# An antibody Fv against the mitomycin resistance protein McrB

The surface this Fv covers on McrB, from Streptomyces lavendulae, is made of several helical stretches and the loops beside them. It is rich in acidic side chains, with arginines and small hydrophobic patches of valine, leucine and proline between them.

McrB sequence: MTSSDGSDLTTLVNVGRSVARYFERIGITEIAQLRDRDPVELYERMSAAFGQRLDPCLLDTVMSAVDQAEGLPARPWWHYTPERKRLLAGEGHDRAGGTAGEGTA

Starting Fv: VH: QVQLVQSGAEVKKPGASVKVSCKASGYYFRNFYLNWMRQAPGQGLEWMGWIYPLDGETTYADKFQGRVTFTLDTSISTAYMELSRLRSDDTAVYYCARGLNPRPGSPLAKWGQGTLVTVSS VL: DVVMTQSPLSLPVTLGQPASISCRSSQSLLHSDGYNYLHWYLQKPGQSPQLLIYLASIQRWGVPDRFSGSGSGTDFTLKISRVEAEDVGVYYCMQSIQDPYTFGQGTKLEIK

Predicted structure:
């Protein structure tokens, strides 16, 4: 049985205890729960759970965690920054975690 | 669960147009490229292009340029592929597919069930 | 366009025996990020294609360990260490290094 502190997730590169707590806050405690997930959706759920837009670099870490759960080799989180900036640049006019929305998926 | 559910089979005459829908669920529709492929009976797969719902950008394979249009209705998380001036050799099963990750060129991890379009006179 | 050539196109295999499918591209699939943008799909009879192996050698989670991929540049191989009845179908390689994305002709695997 996995603990509520996310110890299973902390085997992932870039995922320490503080990152694991963000995942726990949205109900994710095991690596298998990251499969087929949208990392932006997870980040927006984390932001909603904390009532504020979280540090964008957290999304880099979430993207890395999702890739690792899908079997991609571990990469430093900063390798994800260009993709994260592209994805979040569109979020200002989107439903997810922000002031603008689109249809639900 | 990520799902892509396509519209039902269609029978068309040469010269007509067809519009196939692909309804997405289980993820943020805007974040992933949607690819369109087709497969003629007994033949292999052929990529037609993609649409990126984030900004509406499209790419069409040269073979289909000028006859195919990809559109979106983001309010119902649905993508459309319209193919015009149909010919008998456009008879195929048409698929939509989403990448494994939000990147262009992503491996196609999620596929719709396919839509048979039959073009006959 | 990048031409993808598969061999064999027909692959009858005795149950429990190994199988190997070759895929050759007309141009290198090695991206500057160090990965080969070559993916393998299986289309079982009456079904949509399913992703087996991506980026040449990464096994999609949930795919049996008997499936493996290898190769780099222009030459790639899909191997099945021990063929089972559920492996019947048509196998496709696909490149996504550049537009238009292209598929191999397919390899039909069947139990003899």
């Amino acid at each position: 049985m996995t603990s509520s502190d996310g110890s299973d997730l902390t085997t992932l590169v870039n995922v320490g205890r503080s990152v694991a707590r963000y995942f726990e806050r949205i109900g994710i405690t095991e690596i298998a729960q990251l499969r087929d997930r949208d990392p932006v959706e997870l980040y927006e759920r984390m932001s909603a759970a904390f009532g504020q837009r979280l540090d964008p670099c957290l999304l880099d870490t979430v993207m890395s965690a999702v890739d690792q759960a899908e079997g991609l080799p571990a990469r430093p989180w900063w390798h994800y920054t260009p993709e994260r900036k592209r994805l979040l640049a569109g979020e200002g006019h989107d439903r997810a975690g922000g002031t603008a929305g689109e249809g639900t998926a | 669960q990520v799902q892509l559910v396509q519209s039902g089979a269609e029978v068309k005459k040469p010269g007509a147009s067809v519009k196939v829908s692909c309804k997405a669920s289980g993820y943020y529709f805007r974040n992933f490229y949607l690819n369109w492929m087709r497969q003629a009976p007994g033949q292999g797969l052929e990529w037609m292009g993609w649409i990126y719902p984030l900004d509406g950008e499209t790419t069409y394979a040269d073979k289909f340029q000028g006859r195919v249009t990809f559109t979106l209705d983001t309010s119902i998380s649905t993508a459309y592929m319209e193919l015009s001036r149909l010919r008998s050799d456009d008879t195929a099963v048409y698929y939509c597919a989403r990448g494994l990750n939000p990147r262009p060129g992503s491996p196609l991890a999620k596929w719709g069930q396919g839509t048979l379009v039959t073009v006959s006179s | 366009d990048v031409v993808m050539t598969q061999s064999p196109l027909s692959l009858p295999v005795t149950l429990g025996q190994p199988a190997s499918i070759s895929c050759r591209s007309s141009q290198s699939l090695l991206h500057s990020d160090g990965y080969n943008y070559l993916h393998w799909y299986l289309q079982k009879p009456g079904q949509s294609p399913q992703l087996l192996i991506y980026l040449a050698s990464i096994q999609r989670w949930g795919v049996p360990d008997r499936f493996s991929g290898s190769g780099s540049g222009t030459d790639f191989t899909l191997k099945i260490s021990r063929v089972e009845a559920e492996d019947v179908g048509v196998y496709y390689c696909m490149q996504s290094i550049q537009d238009p994305y292209t598929f191999g002709q397919g390899t039909k695997l069947e139990i003899k």

Numbering is sequential along each chain, with no antibody scheme. Antibody residues carry VH or VL, and all others belong to McrB. Every structure here, and every gain, loss or lack of change, is computed rather than measured.

At the start, CDR-H1 lies against Asp38, Glu41 and Glu44, CDR-H2 meets Arg86, and CDR-H3 reaches Asp67, Glu83 and Leu87. VL covers Arg35, Asp36 and the stretch from Glu70 to Arg75. Each mutant is built on, and compared with, the best design so far, which we call the reference.

## CDR-H1 and CDR-H2 across Asp38 and Arg86

The first mutant puts leucine in place of VH Tyr28, threonine in place of VH Asn31 and phenylalanine in place of VH Tyr52. It is predicted to strengthen binding greatly and becomes the reference.

VH Tyr28 rests on Glu41 and Glu44, whereas the leucine lies against Val40 and Glu41 and hydrogen-bonds to Asp38 through its backbone. VH Thr31 keeps the asparagine's hydrogen bond to Asp38 and adds packing against Asp38 and Val40, as suits a side chain with both a hydroxyl and a methyl. VH Phe52 trades a hydrogen bond to Arg86 for packing, while Arg86 gains a hydrogen bond from VH Tyr33 and a salt bridge from VH Glu57. The credit cannot be divided among the substitutions.

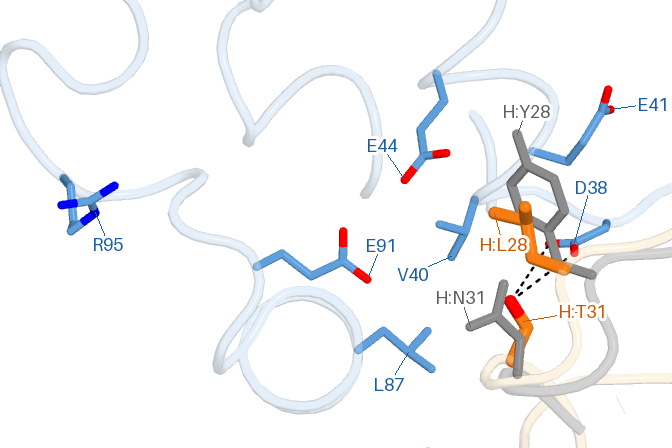
Leucine in place of VH Tyr28 and threonine in place of VH Asn31 near Asp38, Val40, Glu41 and Glu44, with old side chains gray, new ones orange and McrB residues blue. Dashes in these pictures mark polar contacts in a single prediction; the text counts only contacts that most of the models share.

Alanine in place of VH Leu54 is predicted to strengthen binding and is carried forward. The leucine touches Arg86 and Leu87, the alanine only Leu87. VH Phe52 now reaches Leu87 too, VH Thr31 meets Pro39, and VH Asn101 hydrogen-bonds to Asp67, although the salt bridges from VH Arg103 to Asp67 and VL Arg60 to Asp36 go. The smaller side chain probably lets the neighbouring loops settle against McrB.

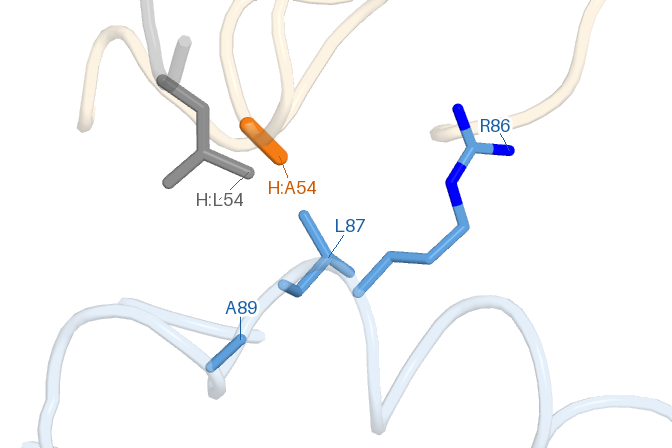
Alanine in place of VH Leu54, with Arg86, Leu87 and Ala89.

With aspartate in place of VH Glu57 and threonine in place of VL Ser96, predicted binding is about the same, so the reference stands. The shorter acid still pairs with Arg86 and also meets Gly98 and Thr99. VL Thr96 makes a backbone hydrogen bond to Thr104, where the serine has no steady partner. These new partners lie in McrB's glycine-rich tail, which is probably mobile and may offer little return.

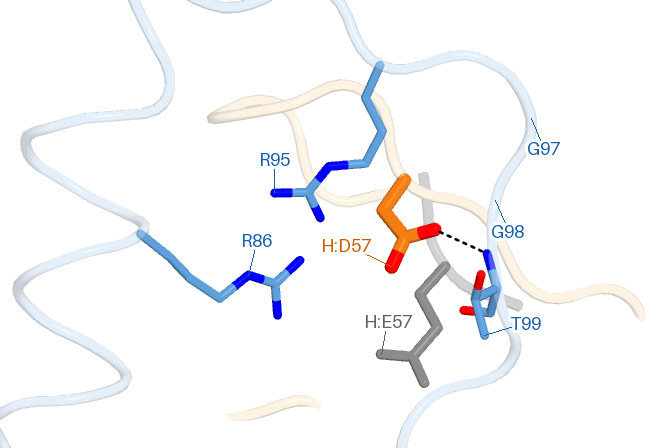
Aspartate in place of VH Glu57, with Arg86, Arg95, Gly98 and Thr99.

Tyrosine in place of VH Leu28, together with glutamate in place of VL Tyr35, leaves predicted binding essentially unchanged, and neither is kept. The restored tyrosine retains the backbone bond to Asp38 and the contact with Val40 and Glu41, and extends to Glu44. VL Glu35 lies against Pro73 as the ring does. Unless opposing effects cancel, both positions seem tolerant.

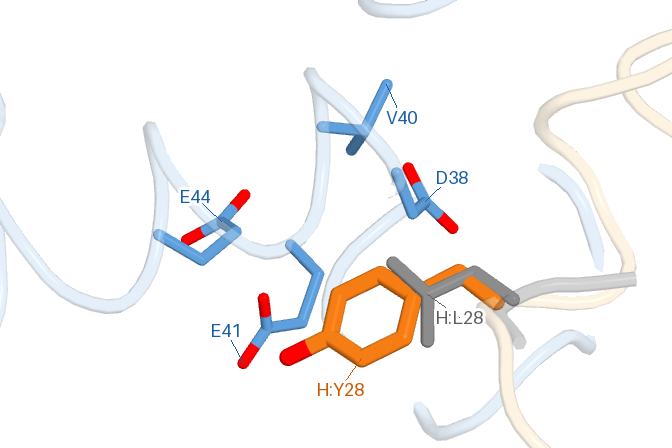
Tyrosine in place of VH Leu28, with Asp38, Val40, Glu41 and Glu44.

Serine in place of VH Arg30 and leucine in place of VH Phe52 are together predicted to weaken binding greatly, and are dropped. The arginine forms salt bridges with Glu44 and Glu91 and bonds to the Leu87 backbone; serine manages only a hydrogen bond to Glu91. VH Leu52 merely grazes the Arg86 and Leu87 surface that the ring covers, and VH Thr31 loses Pro39 and Val40. The missing charge, the missing ring or both could be responsible.

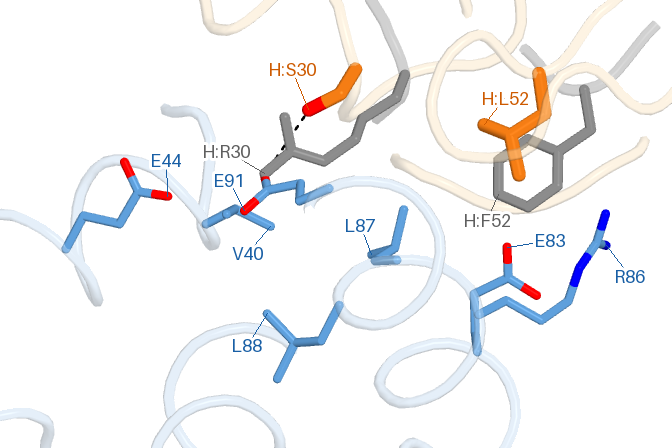
Serine in place of VH Arg30 and leucine in place of VH Phe52, with Glu44, Arg86, Leu87 and Glu91.

## The Asp38 and Leu72 loops

A mutant with asparagine in place of VH Phe32 and valine in place of VL Leu55 is predicted to weaken binding sharply, and the reference stays. In the reference, VH Phe32 leans on Asp38 and VL Leu55 on Leu72. The mutant cannot be placed reliably on McrB, so its contacts are unknown. Both substitutions remove nonpolar surface, which may loosen separate parts of the interface at once.

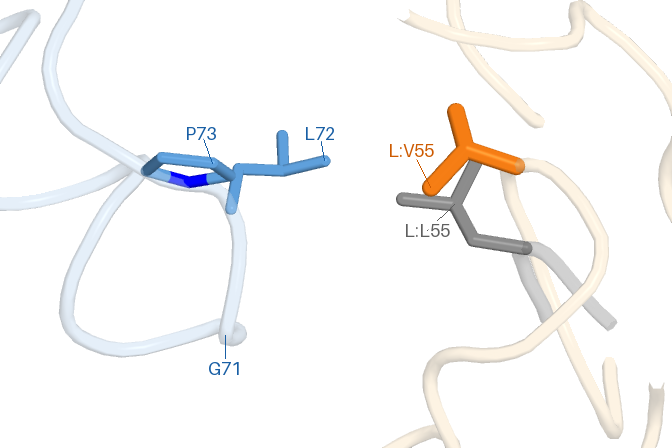
Valine in place of VL Leu55, with Gly71, Leu72 and Pro73.

Aspartate in place of VH Thr31 is predicted to weaken binding greatly and is discarded. Threonine hydrogen-bonds to Asp38 and fits against Asp38, Pro39 and Val40, while the aspartate mutant has no trustworthy binding mode. A carboxylate here would probably repel Asp38, and it offers no methyl for packing.

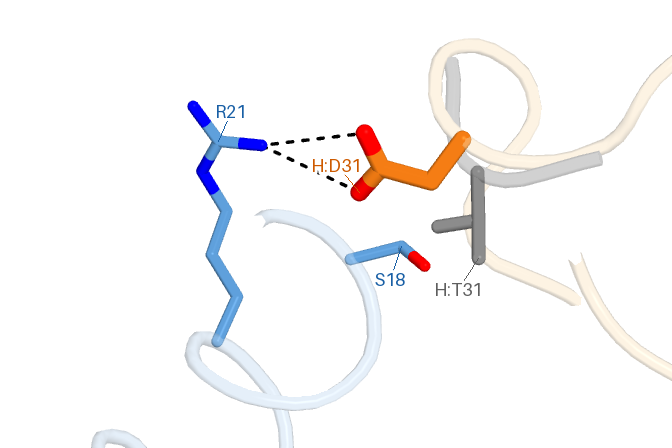
Aspartate in place of VH Thr31, with the old binder overlaid on the new pose and Ser18 and Arg21 drawn.

Combining serine in place of VH Thr31 with leucine in place of VH Ala54 brings a large predicted weakening of binding, and neither is retained. The model cannot settle on a convincing complex. Serine keeps the hydroxyl but lacks the methyl, and leucine restores bulk beside Leu87. Since earlier designs dock with VH Leu54, suspicion falls on the serine, though this mutant does not isolate it.

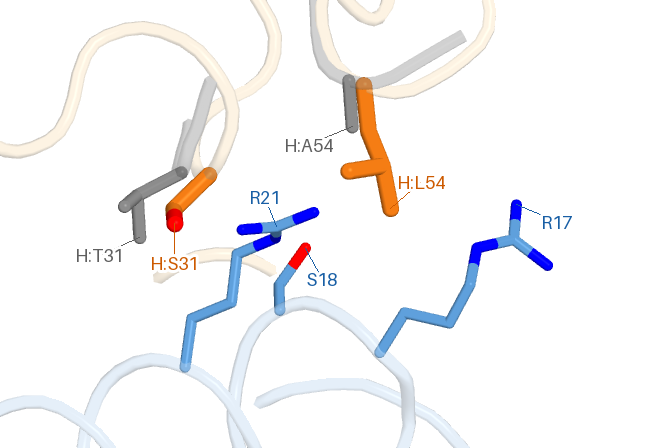
Serine in place of VH Thr31 and leucine in place of VH Ala54, with the old binder overlaid on the new pose and Arg17, Ser18 and Arg21 drawn.

Leucine in place of VH Asn101 makes little difference to predicted binding and is not adopted. The asparagine hydrogen-bonds to Asp67 and touches Leu72; leucine keeps only the Leu72 contact. VH Arg103 regains its salt bridge to Asp67, so one partner for that acid may be standing in for another.

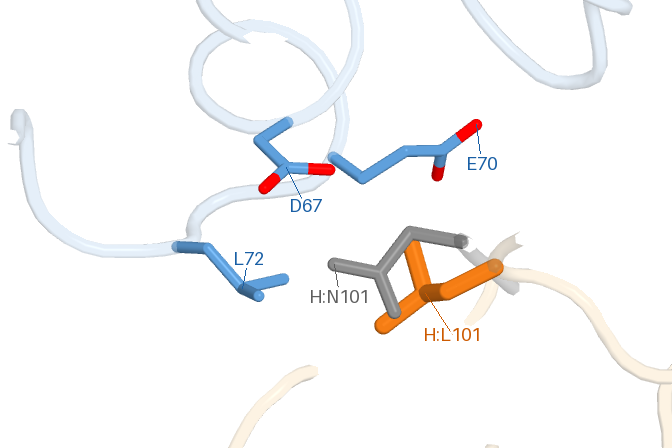
Leucine in place of VH Asn101, with Asp67, Glu70 and Leu72.

Leucine in place of VH Thr31 is predicted to weaken binding severely, so threonine stays. No dependable pose emerges. The leucine side chain cannot hydrogen-bond to Asp38 and may be too large for the space beside Pro39 and Val40. Taken with the aspartate and serine mutants, this suggests a site that needs a small, neutral residue able both to bond and to pack.

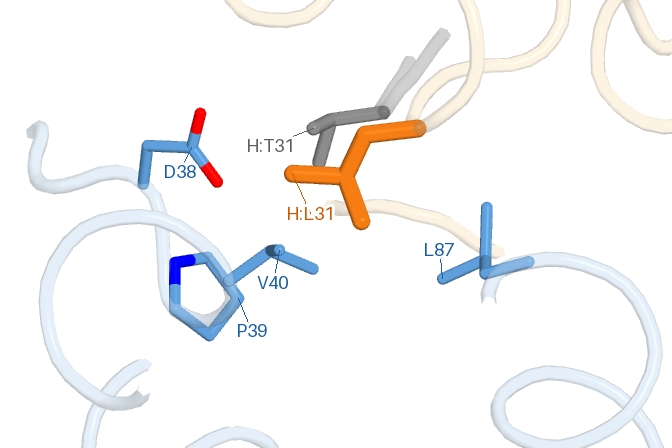
Leucine in place of VH Thr31, with Asp38, Pro39, Val40 and Leu87.

## The VL edge at Pro73

Leucine in place of VL Tyr35, with arginine in place of VL Gln59, is predicted to strengthen binding, and this mutant becomes the reference. Leucine sits against Pro73 as tyrosine does, and neither residue at VL position 59 touches McrB steadily. The pose shifts, restoring the salt bridges from VH Arg103 to Asp67 and VL Arg60 to Asp36, while VH Asn101 leaves Asp67 and VH Thr31 leaves Pro39. Added positive charge may suit this acidic surface, but the substituted residues' own contacts do not explain the gain.

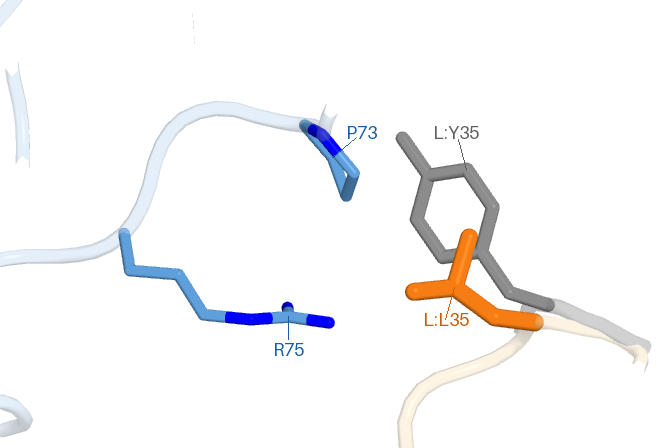
Leucine in place of VL Tyr35, with Pro73 and Arg75 and the old binder overlaid on the new pose.

## The CDR-H2 rim beside Arg86

The next mutant carries isoleucine in place of VH Leu34, aspartate in place of VH Glu57 and glutamate in place of VL Asp99. It is predicted to weaken binding slightly and is set aside. VH Asp57 keeps the salt bridge to Arg86, and the other two positions have no steady contact before or after. VH Arg103 loses Asp67 while some packing is gained elsewhere, leaving no clear cause for the small decline.

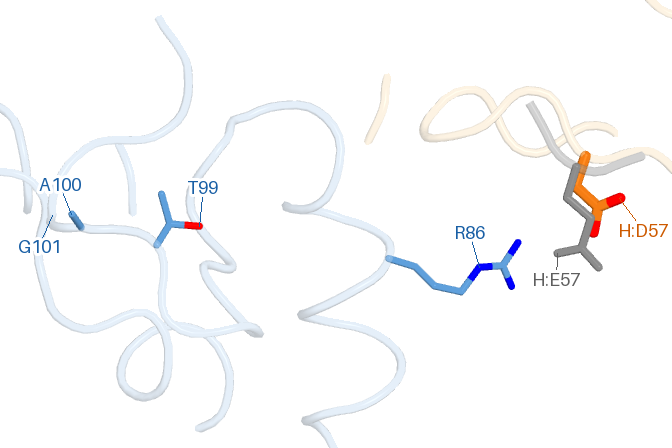
Aspartate in place of VH Glu57, with Arg86, Thr99, Ala100 and Gly101.

With aspartate in place of VH Glu57, arginine in place of VH Gly105 and leucine in place of VL Ile97, predicted binding holds level and the reference is unchanged. The pose shifts: VH Asp57 keeps Arg86 and touches His93, and VH Arg105 reaches Glu102 through Thr104, where glycine has no steady contact. VL position 97 stays out of the interface. VH Tyr33 exchanges Arg86 for the backbone of Gly97 and Gly98. Again, engaging the tail brings no evident net benefit.

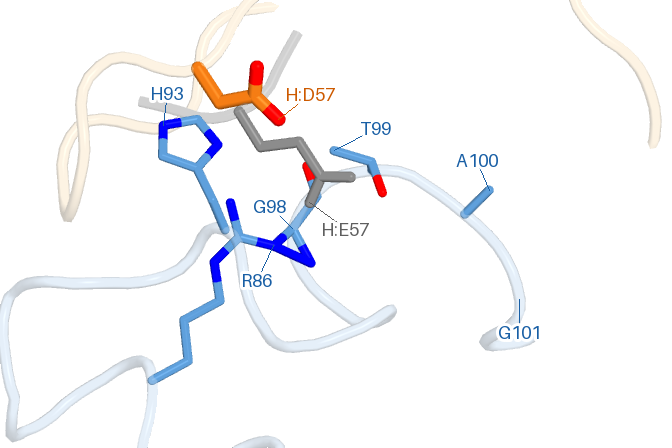
Aspartate in place of VH Glu57, with Arg86, His93 and Gly98 through Gly101.

On its own, aspartate in place of VH Glu57 is predicted to be roughly neutral for binding and is not kept. Here its salt bridge to Arg86 disappears, as do the bonds to Arg86 from VH Tyr33 and VH Asp55. That so little follows suggests these polar contacts contribute modestly, perhaps because water readily replaces them.

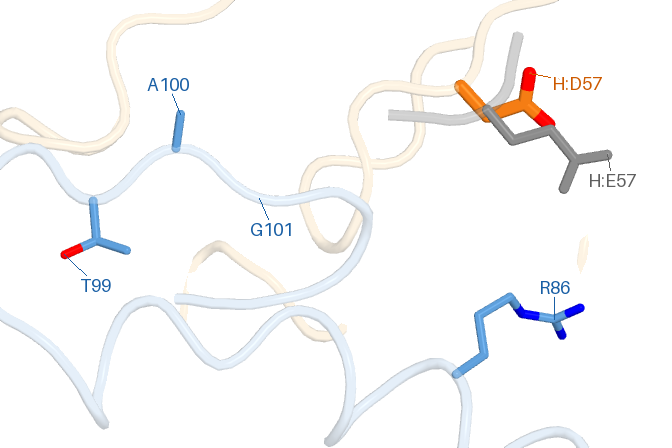
Aspartate in place of VH Glu57, shown with Arg86 and Thr99 through Gly101.

Pairing isoleucine in place of VH Leu34 with aspartate in place of VH Glu57 has no appreciable effect on predicted binding, and the reference remains. VH position 34 still makes no steady contact, and this time the aspartate does pair with Arg86. The outcome is similar with or without that bridge, which argues against its being decisive.

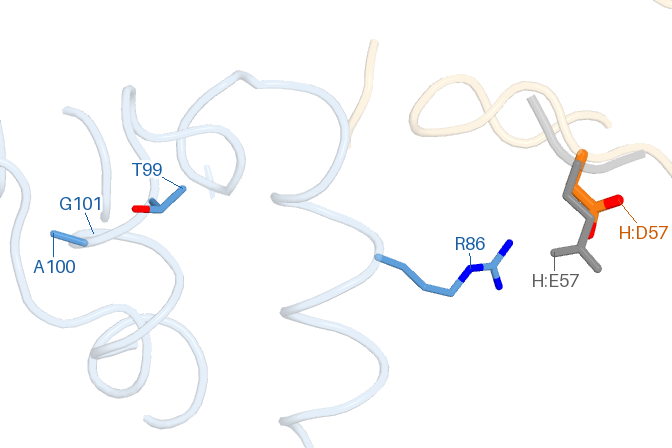
Aspartate in place of VH Glu57, alongside Arg86, Thr99, Ala100 and Gly101.

## CDR-H3 and CDR-L2 around Glu70

Tyrosine in place of VH Leu100 and histidine in place of VL Arg60 are predicted to weaken binding greatly, and are not taken forward. The leucine only brushes Glu70, whereas tyrosine lies against Glu70 and Leu72. But the shorter, mostly neutral histidine loses the salt bridge to Asp36, VL Trp61 comes off Arg35, and VH Arg103 loses Asp67. Lost charge pairing may contribute, although the earlier VH Ala54 mutant improves while losing the same bridges, so crowding by the tyrosine is also possible.

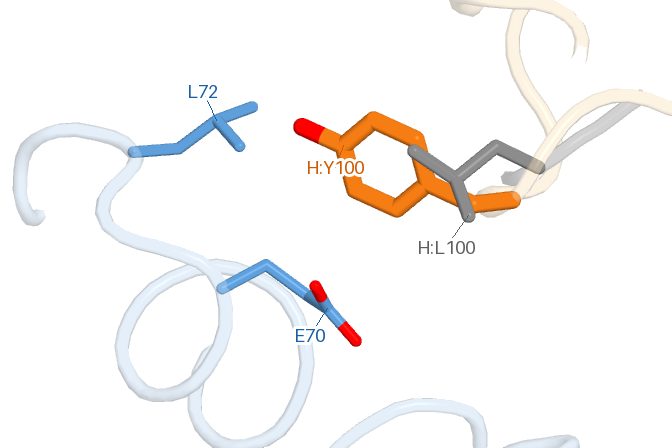
Tyrosine in place of VH Leu100, with Glu70 and Leu72.

Another mutant has methionine in place of VH Arg30, arginine in place of VH Leu100 and tryptophan in place of VL Tyr37. Binding is predicted to weaken greatly, and the reference is kept. There, VH Arg30 bonds to the Leu87 backbone and touches Glu91, VH Leu100 skims Glu70, and VL Tyr37 has no steady contact. The mutant's placement is too uncertain to read. VH positions 30 and 100 each appear in another strongly disfavoured mutant, but neither is ever changed alone.

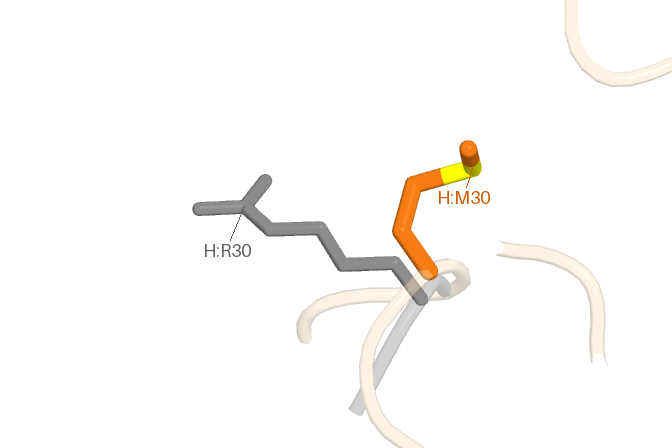
Methionine in place of VH Arg30, with the old binder overlaid on the new pose and no McrB residue close enough to draw.

## The whole interface

The best design carries VH Leu28, VH Thr31, VH Phe52, VH Ala54, VL Leu35 and VL Arg59. It is predicted to bind far more strongly than the starting Fv, and its interface is modelled with confidence.

Final Fv: VH: QVQLVQSGAEVKKPGASVKVSCKASGYLFRTFYLNWMRQAPGQGLEWMGWIFPADGETTYADKFQGRVTFTLDTSISTAYMELSRLRSDDTAVYYCARGLNPRPGSPLAKWGQGTLVTVSS VL: DVVMTQSPLSLPVTLGQPASISCRSSQSLLHSDGLNYLHWYLQKPGQSPQLLIYLASIRRWGVPDRFSGSGSGTDFTLKISRVEAEDVGVYYCMQSIQDPYTFGQGTKLEIK

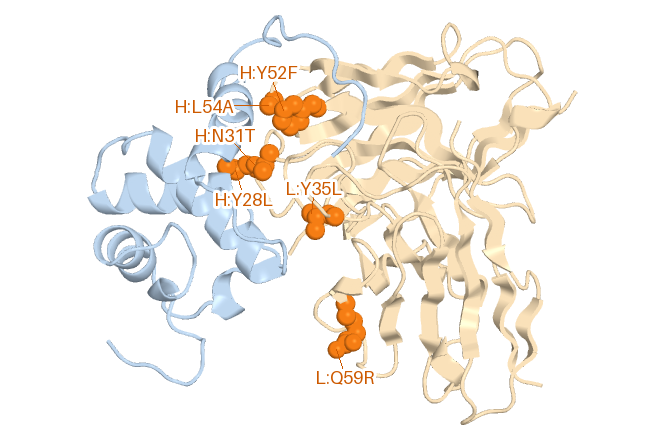
The whole final complex, with McrB pale blue, the Fv pale orange and side chains that differ from the start as orange spheres.

The predictions favor a close fit of CDR-H1 around Asp38. The clearest preference is threonine at VH position 31, bonding to Asp38 and packing against Val40, with VH Tyr27, VH Phe32 and the backbone of VH Leu28 also engaging Asp38. Over Arg86 and Leu87, they favor an aromatic ring at VH position 52 beside a small residue at VH position 54.

They also appear to favor long, basic side chains facing McrB's acids: VH Arg30 near Glu91, VH Arg103 at Asp67, and VH Lys110 and VL Arg60 at Asp36. Aliphatic VL Leu35, VL Leu55 and VL Ile58 cover Gly71 through Pro73. These preferences rest on contacts and combined substitutions, so they are less certain. VH positions 28, 57 and 101 tolerate the alternatives tried.

The predictions argue against an acidic or bulky residue at VH position 31 and, more tentatively, against losing the rings at VH positions 32 and 52, removing the interface arginines or enlarging VH Leu100. Extra contacts with McrB's glycine-rich tail bring no predicted gain.